Engineer: The target is a WYL domain-containing protein from Oceanobacillus: MYPLLLHSVQQKEKVIMVYIDQQDIITQRTVQVVTIKSDSILAFCYFRKEIRLFHLDQILSVGKSSGRVRYGA

The starting binder is a nanobody: QVQLQESGGGLVQAGDSLRLSCAASGRTSSIKEMGWFRQAPGKEREFVAASGRGTYYADSVKGRFTISRNNAKNTVYLQMNSLKPEDTAVYYCVASRLYSEPGEMDEDLVDYWGQGTQVTVSS

Where do they meet?

Analyst: Numbering each chain sequentially, without an antibody scheme, the binder's CDR3 loop runs along a target strand, pairing backbones at the target's Q28. Nearby, the target offers hydrophobic I16, V18, I25, I26 and F47, and positively charged K14, R29, R48 and R52. All structures and binding effects here come from computation, with nothing measured.

Engineer: The first step is D59H/E101Y/D106G. What happens?

Analyst: Binder D59 has no stable contact, E101 forms salt bridges with target R29, R48 and R52, and D106 engages target K14 and T30. Binding is predicted to stay about level, so the start remains the running best. Y101 keeps the backbone pairing and lies against those arginines, which may offset the lost charge attraction.

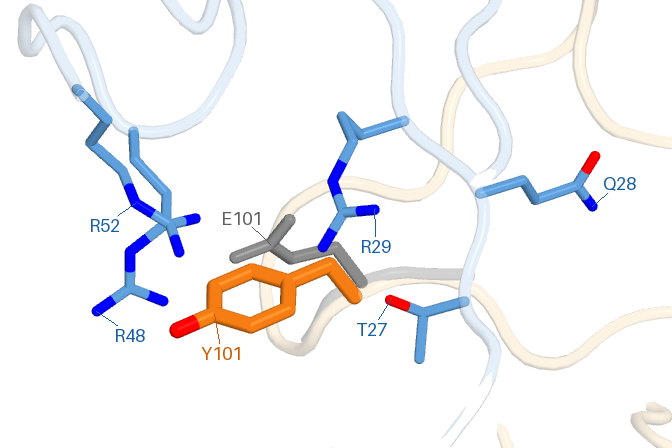
E101Y is shown with the old side chain gray, the new one orange, and target residues, including R29, R48 and R52, blue. Here and below, any dashes link polar atoms that lie close in one sampled model; the text goes by what most predictions agree on, which may be fewer bonds.

Engineer: How about R53Q/S96N/Y99H?

Analyst: R53, in CDR2, rests on target I25, while S96 and the backbone of Y99 hydrogen-bond to target Q28. The set is expected to neither help nor hurt, and is dropped. Q53 and N96 only graze the target. H99 keeps the backbone bond, suggesting that this pairing does not require tyrosine.

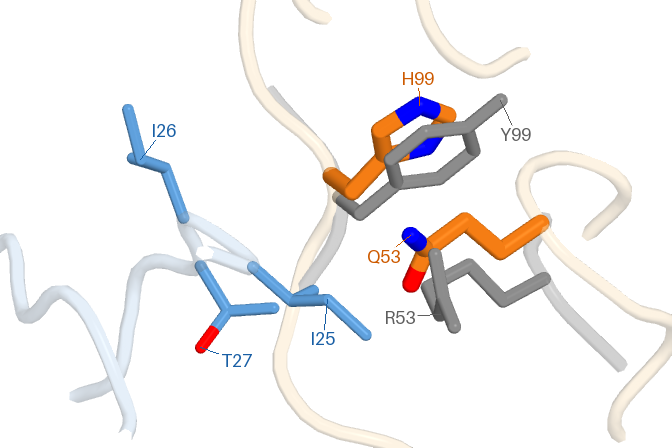
Y99H and R53Q appear beside target I25, I26 and T27.

Engineer: And L98Y/S100K/D106L?

Analyst: L98 lies against target V18 and Q28, S100 brushes T27 and Q28, and D106 pairs with K14. These replacements are predicted to weaken binding greatly and are discarded. No reliable arrangement of the complex emerges, so contacts cannot identify the cause.

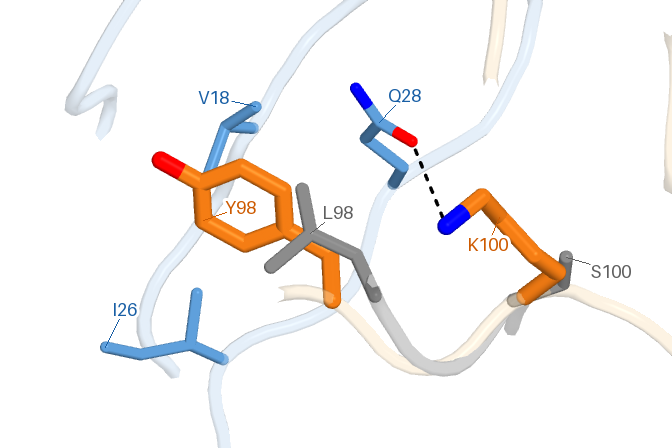
L98Y and S100K are drawn with target V18, I26 and Q28.

Engineer: What does R53L do alone, where arginine rests on target I25?

Analyst: It is expected to enhance affinity, giving a new running best. Leucine only skims target I25 and T27, so the contacts do not explain the gain. Shedding positive charge near a basic target could contribute, though glutamine also did that, amid other replacements, without a net gain.

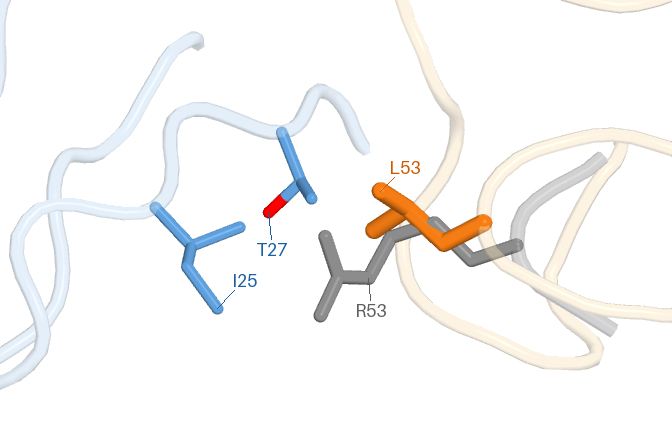
R53L is shown near target I25 and T27.

Engineer: With L53 in place, what about S100G/G103P?

Analyst: S100 lightly meets target T27 and Q28, and G103 grazes target F47. The pair is expected to hurt badly and is not kept. The binder cannot be placed with confidence. Glycine loosens a backbone and proline restricts it, so either might disturb the loop's shape.

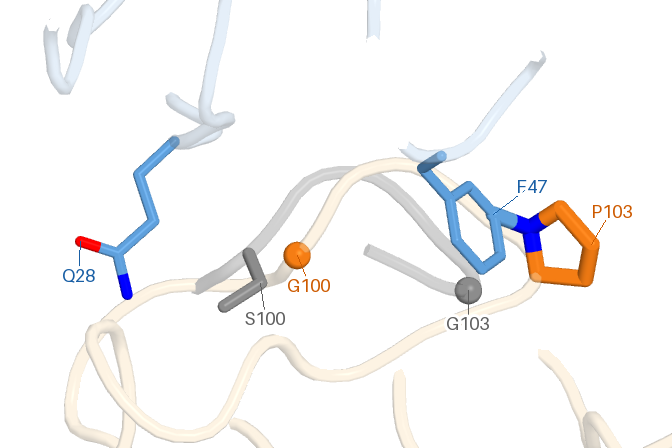
S100G and G103P appear with target Q28 and F47.

Engineer: How does E101Y/G103L/E104W fare?

Analyst: In the running best, E101 and E104 both form salt bridges with target R48 and R52, and G103 and E104 sit by target F47. This step is expected to reduce affinity sharply and is rejected. Its geometry is uncertain. Y101 was tolerated in another combination, so I suspect the added bulk at 103 and 104, or losing both acids together.

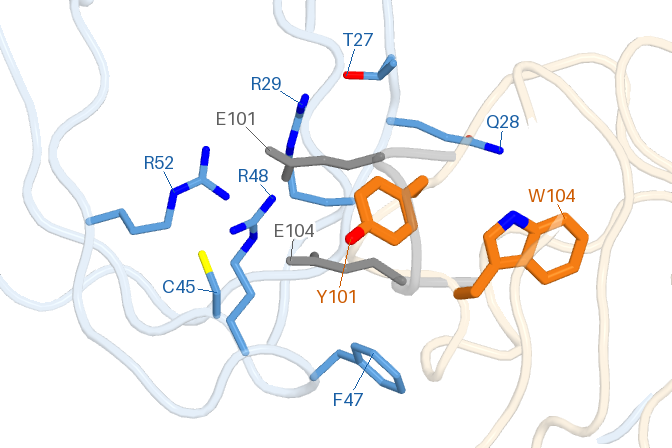
E101Y and E104W are overlaid on the earlier design's pose, near target R29, F47, R48 and R52.

Engineer: What about D108G?

Analyst: D108 currently pairs with target K14 and leans on S65. Predicted binding is essentially unchanged, and aspartate stays. Glycine just grazes target I16, and binder L109 loses its contact with T30. This acid seems dispensable here, perhaps because binder D106 can also reach K14.

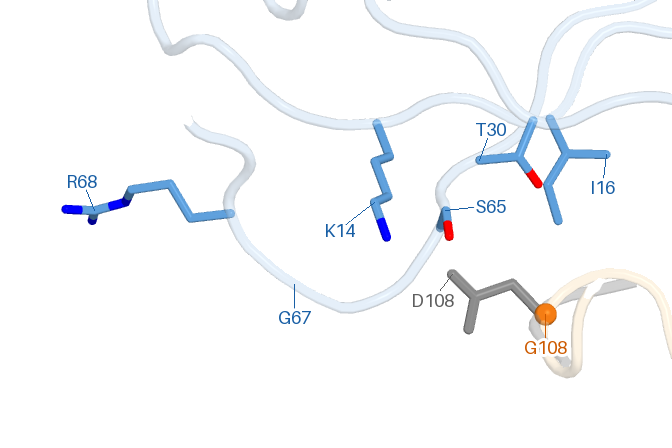
D108G is drawn among target K14, I16, T30 and S65.

Engineer: Next is L98F/E101D. What changes?

Analyst: L98 contacts target Q28, while E101 pairs with that residue's backbone and the arginine cluster. The step is predicted to strengthen binding and becomes the running best. F98 spreads across target V18, I26 and Q28, plausibly covering more hydrophobic surface, and D101 preserves the salt bridges. Binder E104 gains a hydrogen bond to the target's T30 backbone, and M105 settles on F47, although binder R97 nears the like-charged target R68.

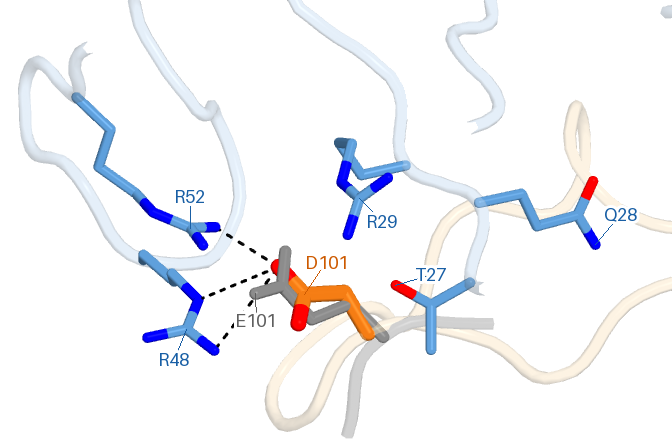
E101D is shown with target Q28, R29, R48 and R52.

Engineer: And D101E by itself?

Analyst: D101 holds the target's Q28 backbone and R29, R48 and R52. Restoring glutamate is expected to hurt, so aspartate stays. Those contacts survive, but binder P102 loses its backbone bond to target R48, and E104 loses its hold on R29 and T30. In this setting, the longer side chain may shift the neighbouring loop.

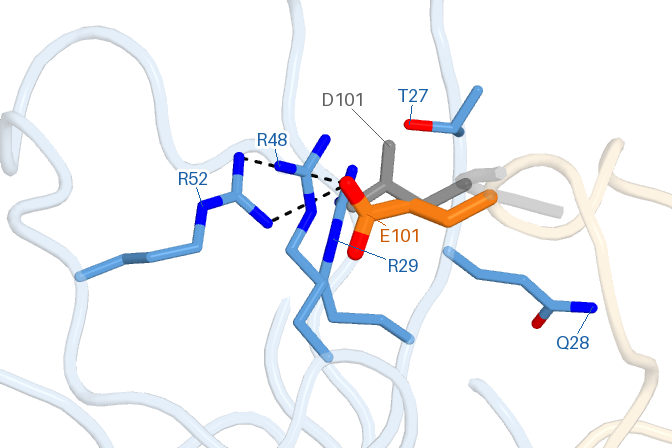
D101E appears beside target Q28, R29, R48 and R52.

Engineer: What does V110I do?

Analyst: V110 makes only glancing contact with target R68. The replacement is predicted to weaken binding and is dropped. Isoleucine has no lasting target contact, and so small a difference leaves the loss unexplained.

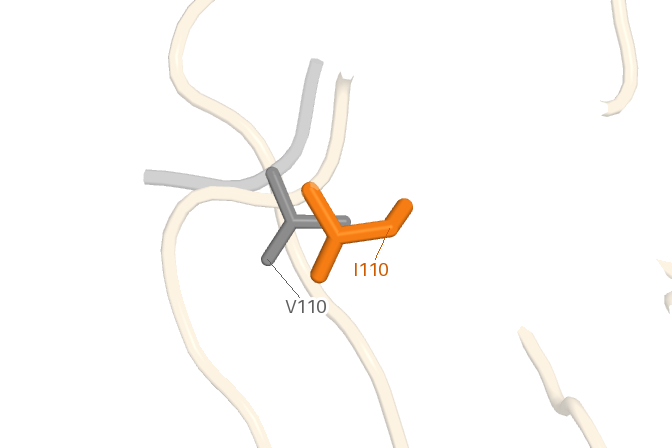
V110I is shown with no target residue close enough to draw.

Engineer: How about F98H/P102Q?

Analyst: F98 covers target V18, I26 and Q28, and P102's backbone bonds to target R48. Together the replacements are expected to reduce affinity greatly, so neither is kept. There is no dependable model of this complex. Histidine may suit the hydrophobic patch poorly, or losing proline may relax a useful bend.

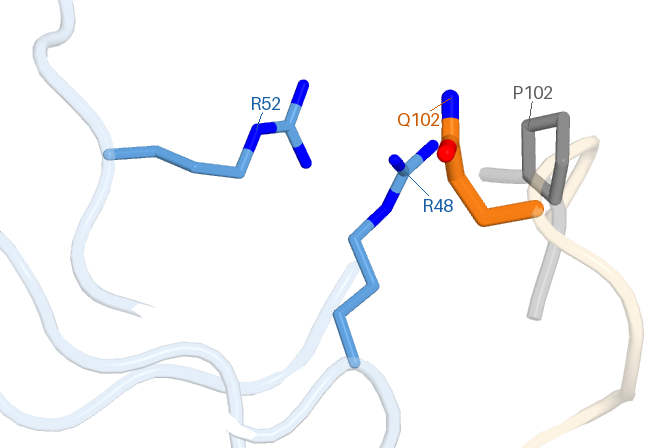
P102Q is superimposed on the earlier design's pose beside target R48 and R52.

Engineer: And L53V/S100G/V110S?

Analyst: L53 now rests on target I25, S100 skims T27 and Q28, and V110 skims R68. Binding is predicted to weaken severely, leaving the running best unchanged. The new contacts are uncertain. S100G appears in an earlier large loss too, which casts suspicion on it without isolating it.

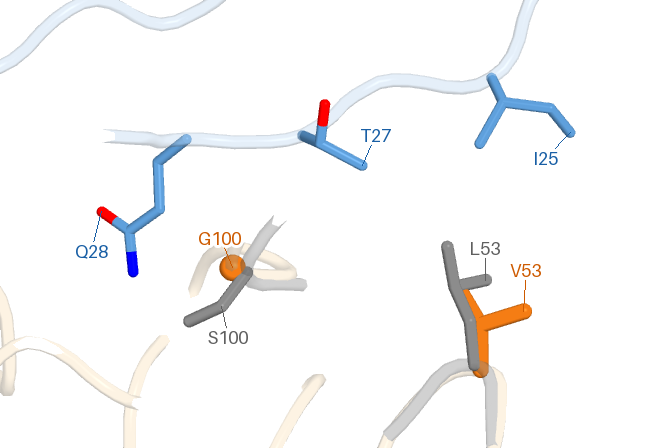
S100G and L53V are laid over the earlier design's pose with target I25, T27 and Q28.

Engineer: What comes of E104D/M105L/L109T?

Analyst: E104 contacts target R29 and T30, M105 lies on F47, and L109 nestles among I16, Q28, R29 and T30. This step is expected to hurt considerably and is discarded. D104 touches R29 and F47 but loses the T30 bond, L105 leaves F47, and T109 keeps only I16 and Q28. Binder F98, P102 and D106 also lose polar contacts, suggesting that reduced reach loosens much of the loop.

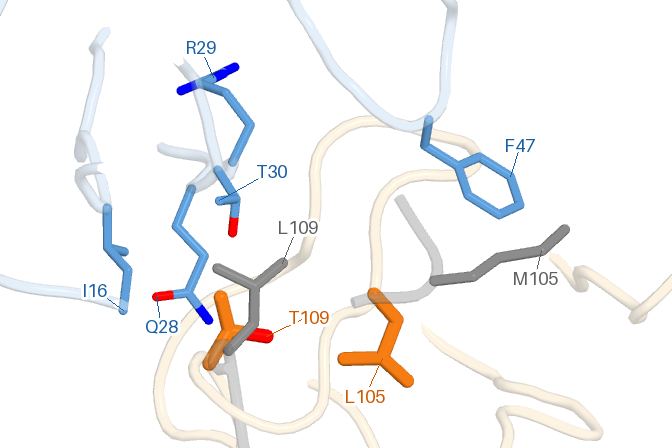
L109T and M105L are drawn with target I16, Q28, R29, T30 and F47.

Engineer: What about L109T/V110I/D111S?

Analyst: L109 occupies that same niche, V110 grazes target R68, and D111 forms a salt bridge with it. The combination is predicted to weaken binding greatly and is set aside. No trustworthy placement results. V110I was unfavorable alone, and losing leucine's packing or the salt bridge may compound that.

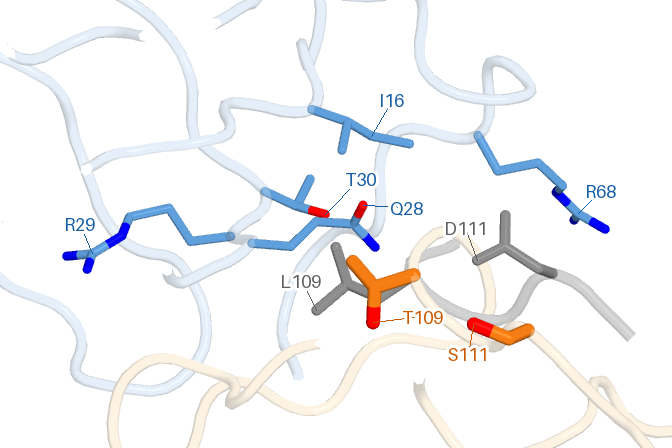
L109T and D111S appear with target I16, Q28, R29, T30 and R68.

Engineer: And L109Y alone, where leucine meets target I16 and Q28 through T30?

Analyst: Tyrosine is expected to reduce affinity steeply, so leucine stays. The complex cannot be modelled with confidence, but this step does isolate the position. A large ring with a polar tip probably fits poorly where a branched hydrocarbon sits well.

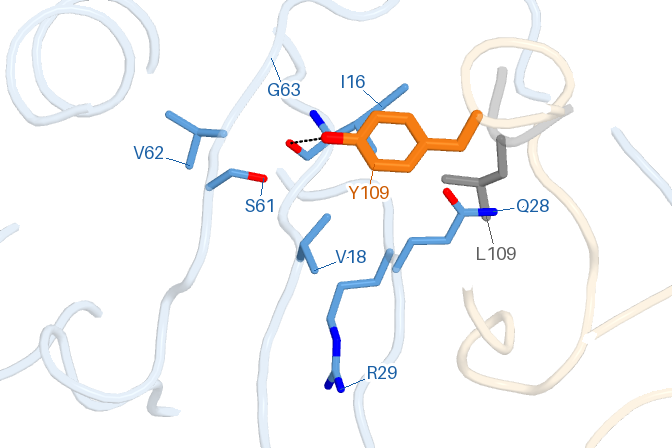
L109Y is shown among target I16, V18, Q28, R29 and V62.

Engineer: How does S100N/D101E/M105R fare?

Analyst: S100 brushes target T27 and Q28, D101 engages the arginine cluster, and M105 lies on target F47. The set is expected to help and becomes the running best. N100 hydrogen-bonds to Q28, E101 keeps the salt bridges, and R105 still rests on F47. Binder S96 and D108 gain hydrogen bonds to target Q28 and S66, and R97 moves clear of target R68, though P102 and D111 lose their links to R48 and R68. Since D101E alone was unfavorable, the gain likely involves N100, R105 or both.

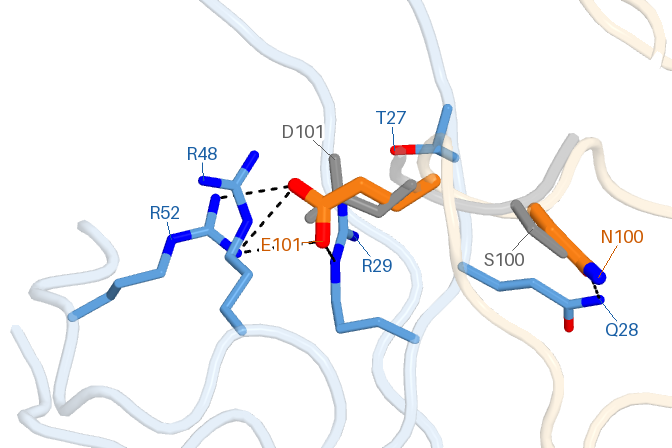
D101E and S100N are drawn with target T27, Q28, R29, R48 and R52.

Engineer: From there, what about E104K/R105D/D108N?

Analyst: E104 leans on target R29, R105 on F47, and D108 bonds to K14, S65 and S66. These replacements are predicted to weaken binding substantially and are rejected. K104 and D105 merely graze F47, N108 only rests against S65, and binder D106 loses its K14 salt bridge. Removing acids at 104 and 108 plausibly suits this basic surface poorly, although D108G was tolerated earlier.

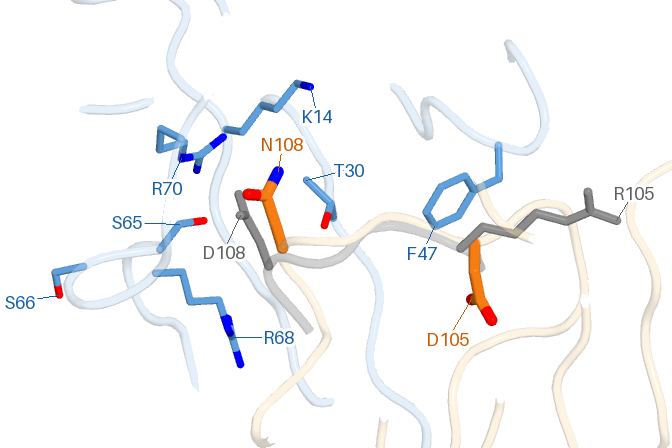
D108N and R105D appear near target K14, F47, S65 and S66.

Engineer: And Y99I/E104I?

Analyst: Y99 pairs backbones with target Q28, and E104 lies against target R29. The pair is expected to hurt a great deal and is not kept. I99 retains the pairing and touches target T27, but I104 has no stable contact. Binder P102 settles on F47 and R48, while L53, S96 and F98 lose contacts with target I25, Q28 and I26, respectively. The binder seems to shift, and either replacement could be responsible.

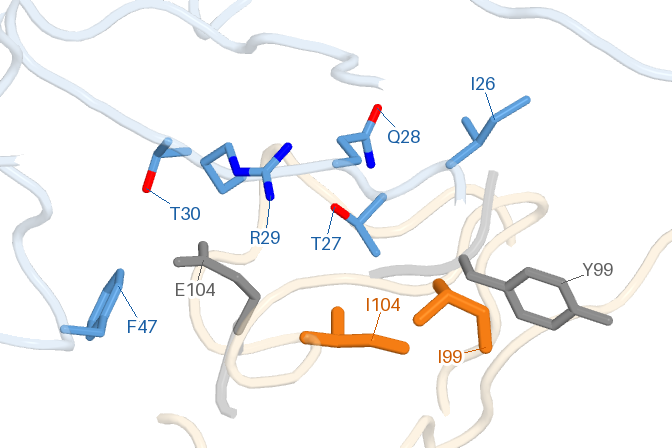
Y99I and E104I are shown with target T27, Q28, R29 and F47.

Engineer: Which design is best overall?

Analyst: The one carrying R53L/L98F/S100N/M105R, with position 101 back at glutamate. Together these are predicted to strengthen binding greatly over the start, with a confidently modelled interface. Its sequence is: QVQLQESGGGLVQAGDSLRLSCAASGRTSSIKEMGWFRQAPGKEREFVAASGLGTYYADSVKGRFTISRNNAKNTVYLQMNSLKPEDTAVYYCVASRFYNEPGERDEDLVDYWGQGTQVTVSS

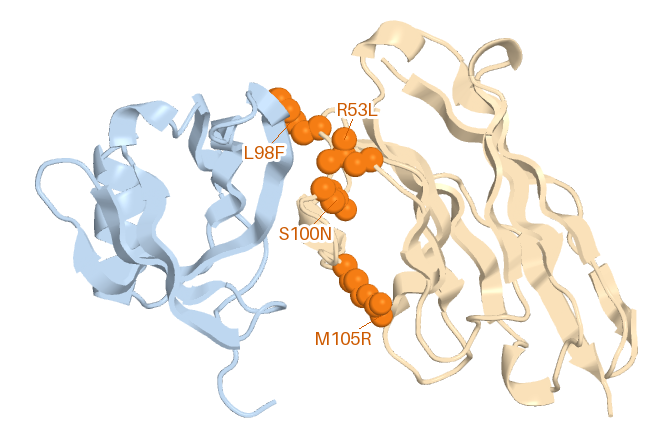
The whole final complex shows the target in pale blue, the binder in pale orange, and side chains that differ from the start as orange spheres.

Engineer: So what does this target want from a binder?

Analyst: The predictions favor a CDR3 organised around target Q28, with backbone pairing from binder positions 99 and 101 and hydrogen bonds from S96 and N100. Hydrophobic side chains flank that pairing: phenylalanine at 98 over target V18 and I26, and leucine at 109 against I16 and the strand. In CDR2, leucine is preferred to arginine at 53, beside target I25.

They also favor acids facing the target's positive charges. Aspartate or glutamate at 101 meets R29, R48 and R52, with aspartate ahead in the direct comparison. E104 lies by R29, while D106 and D108 reach K14, though each of those aspartates was lost in a neutral step. At 105, a long side chain such as methionine or arginine covers target F47.

The clearest things to avoid are tyrosine at 109 and isoleucine at 110, each unfavorable alone. Threonine at 109, glycine or lysine at 100, polar rings at 98, and replacements of P102, G103 or E104 all accompany large predicted losses, but only in combinations, so their individual costs remain uncertain.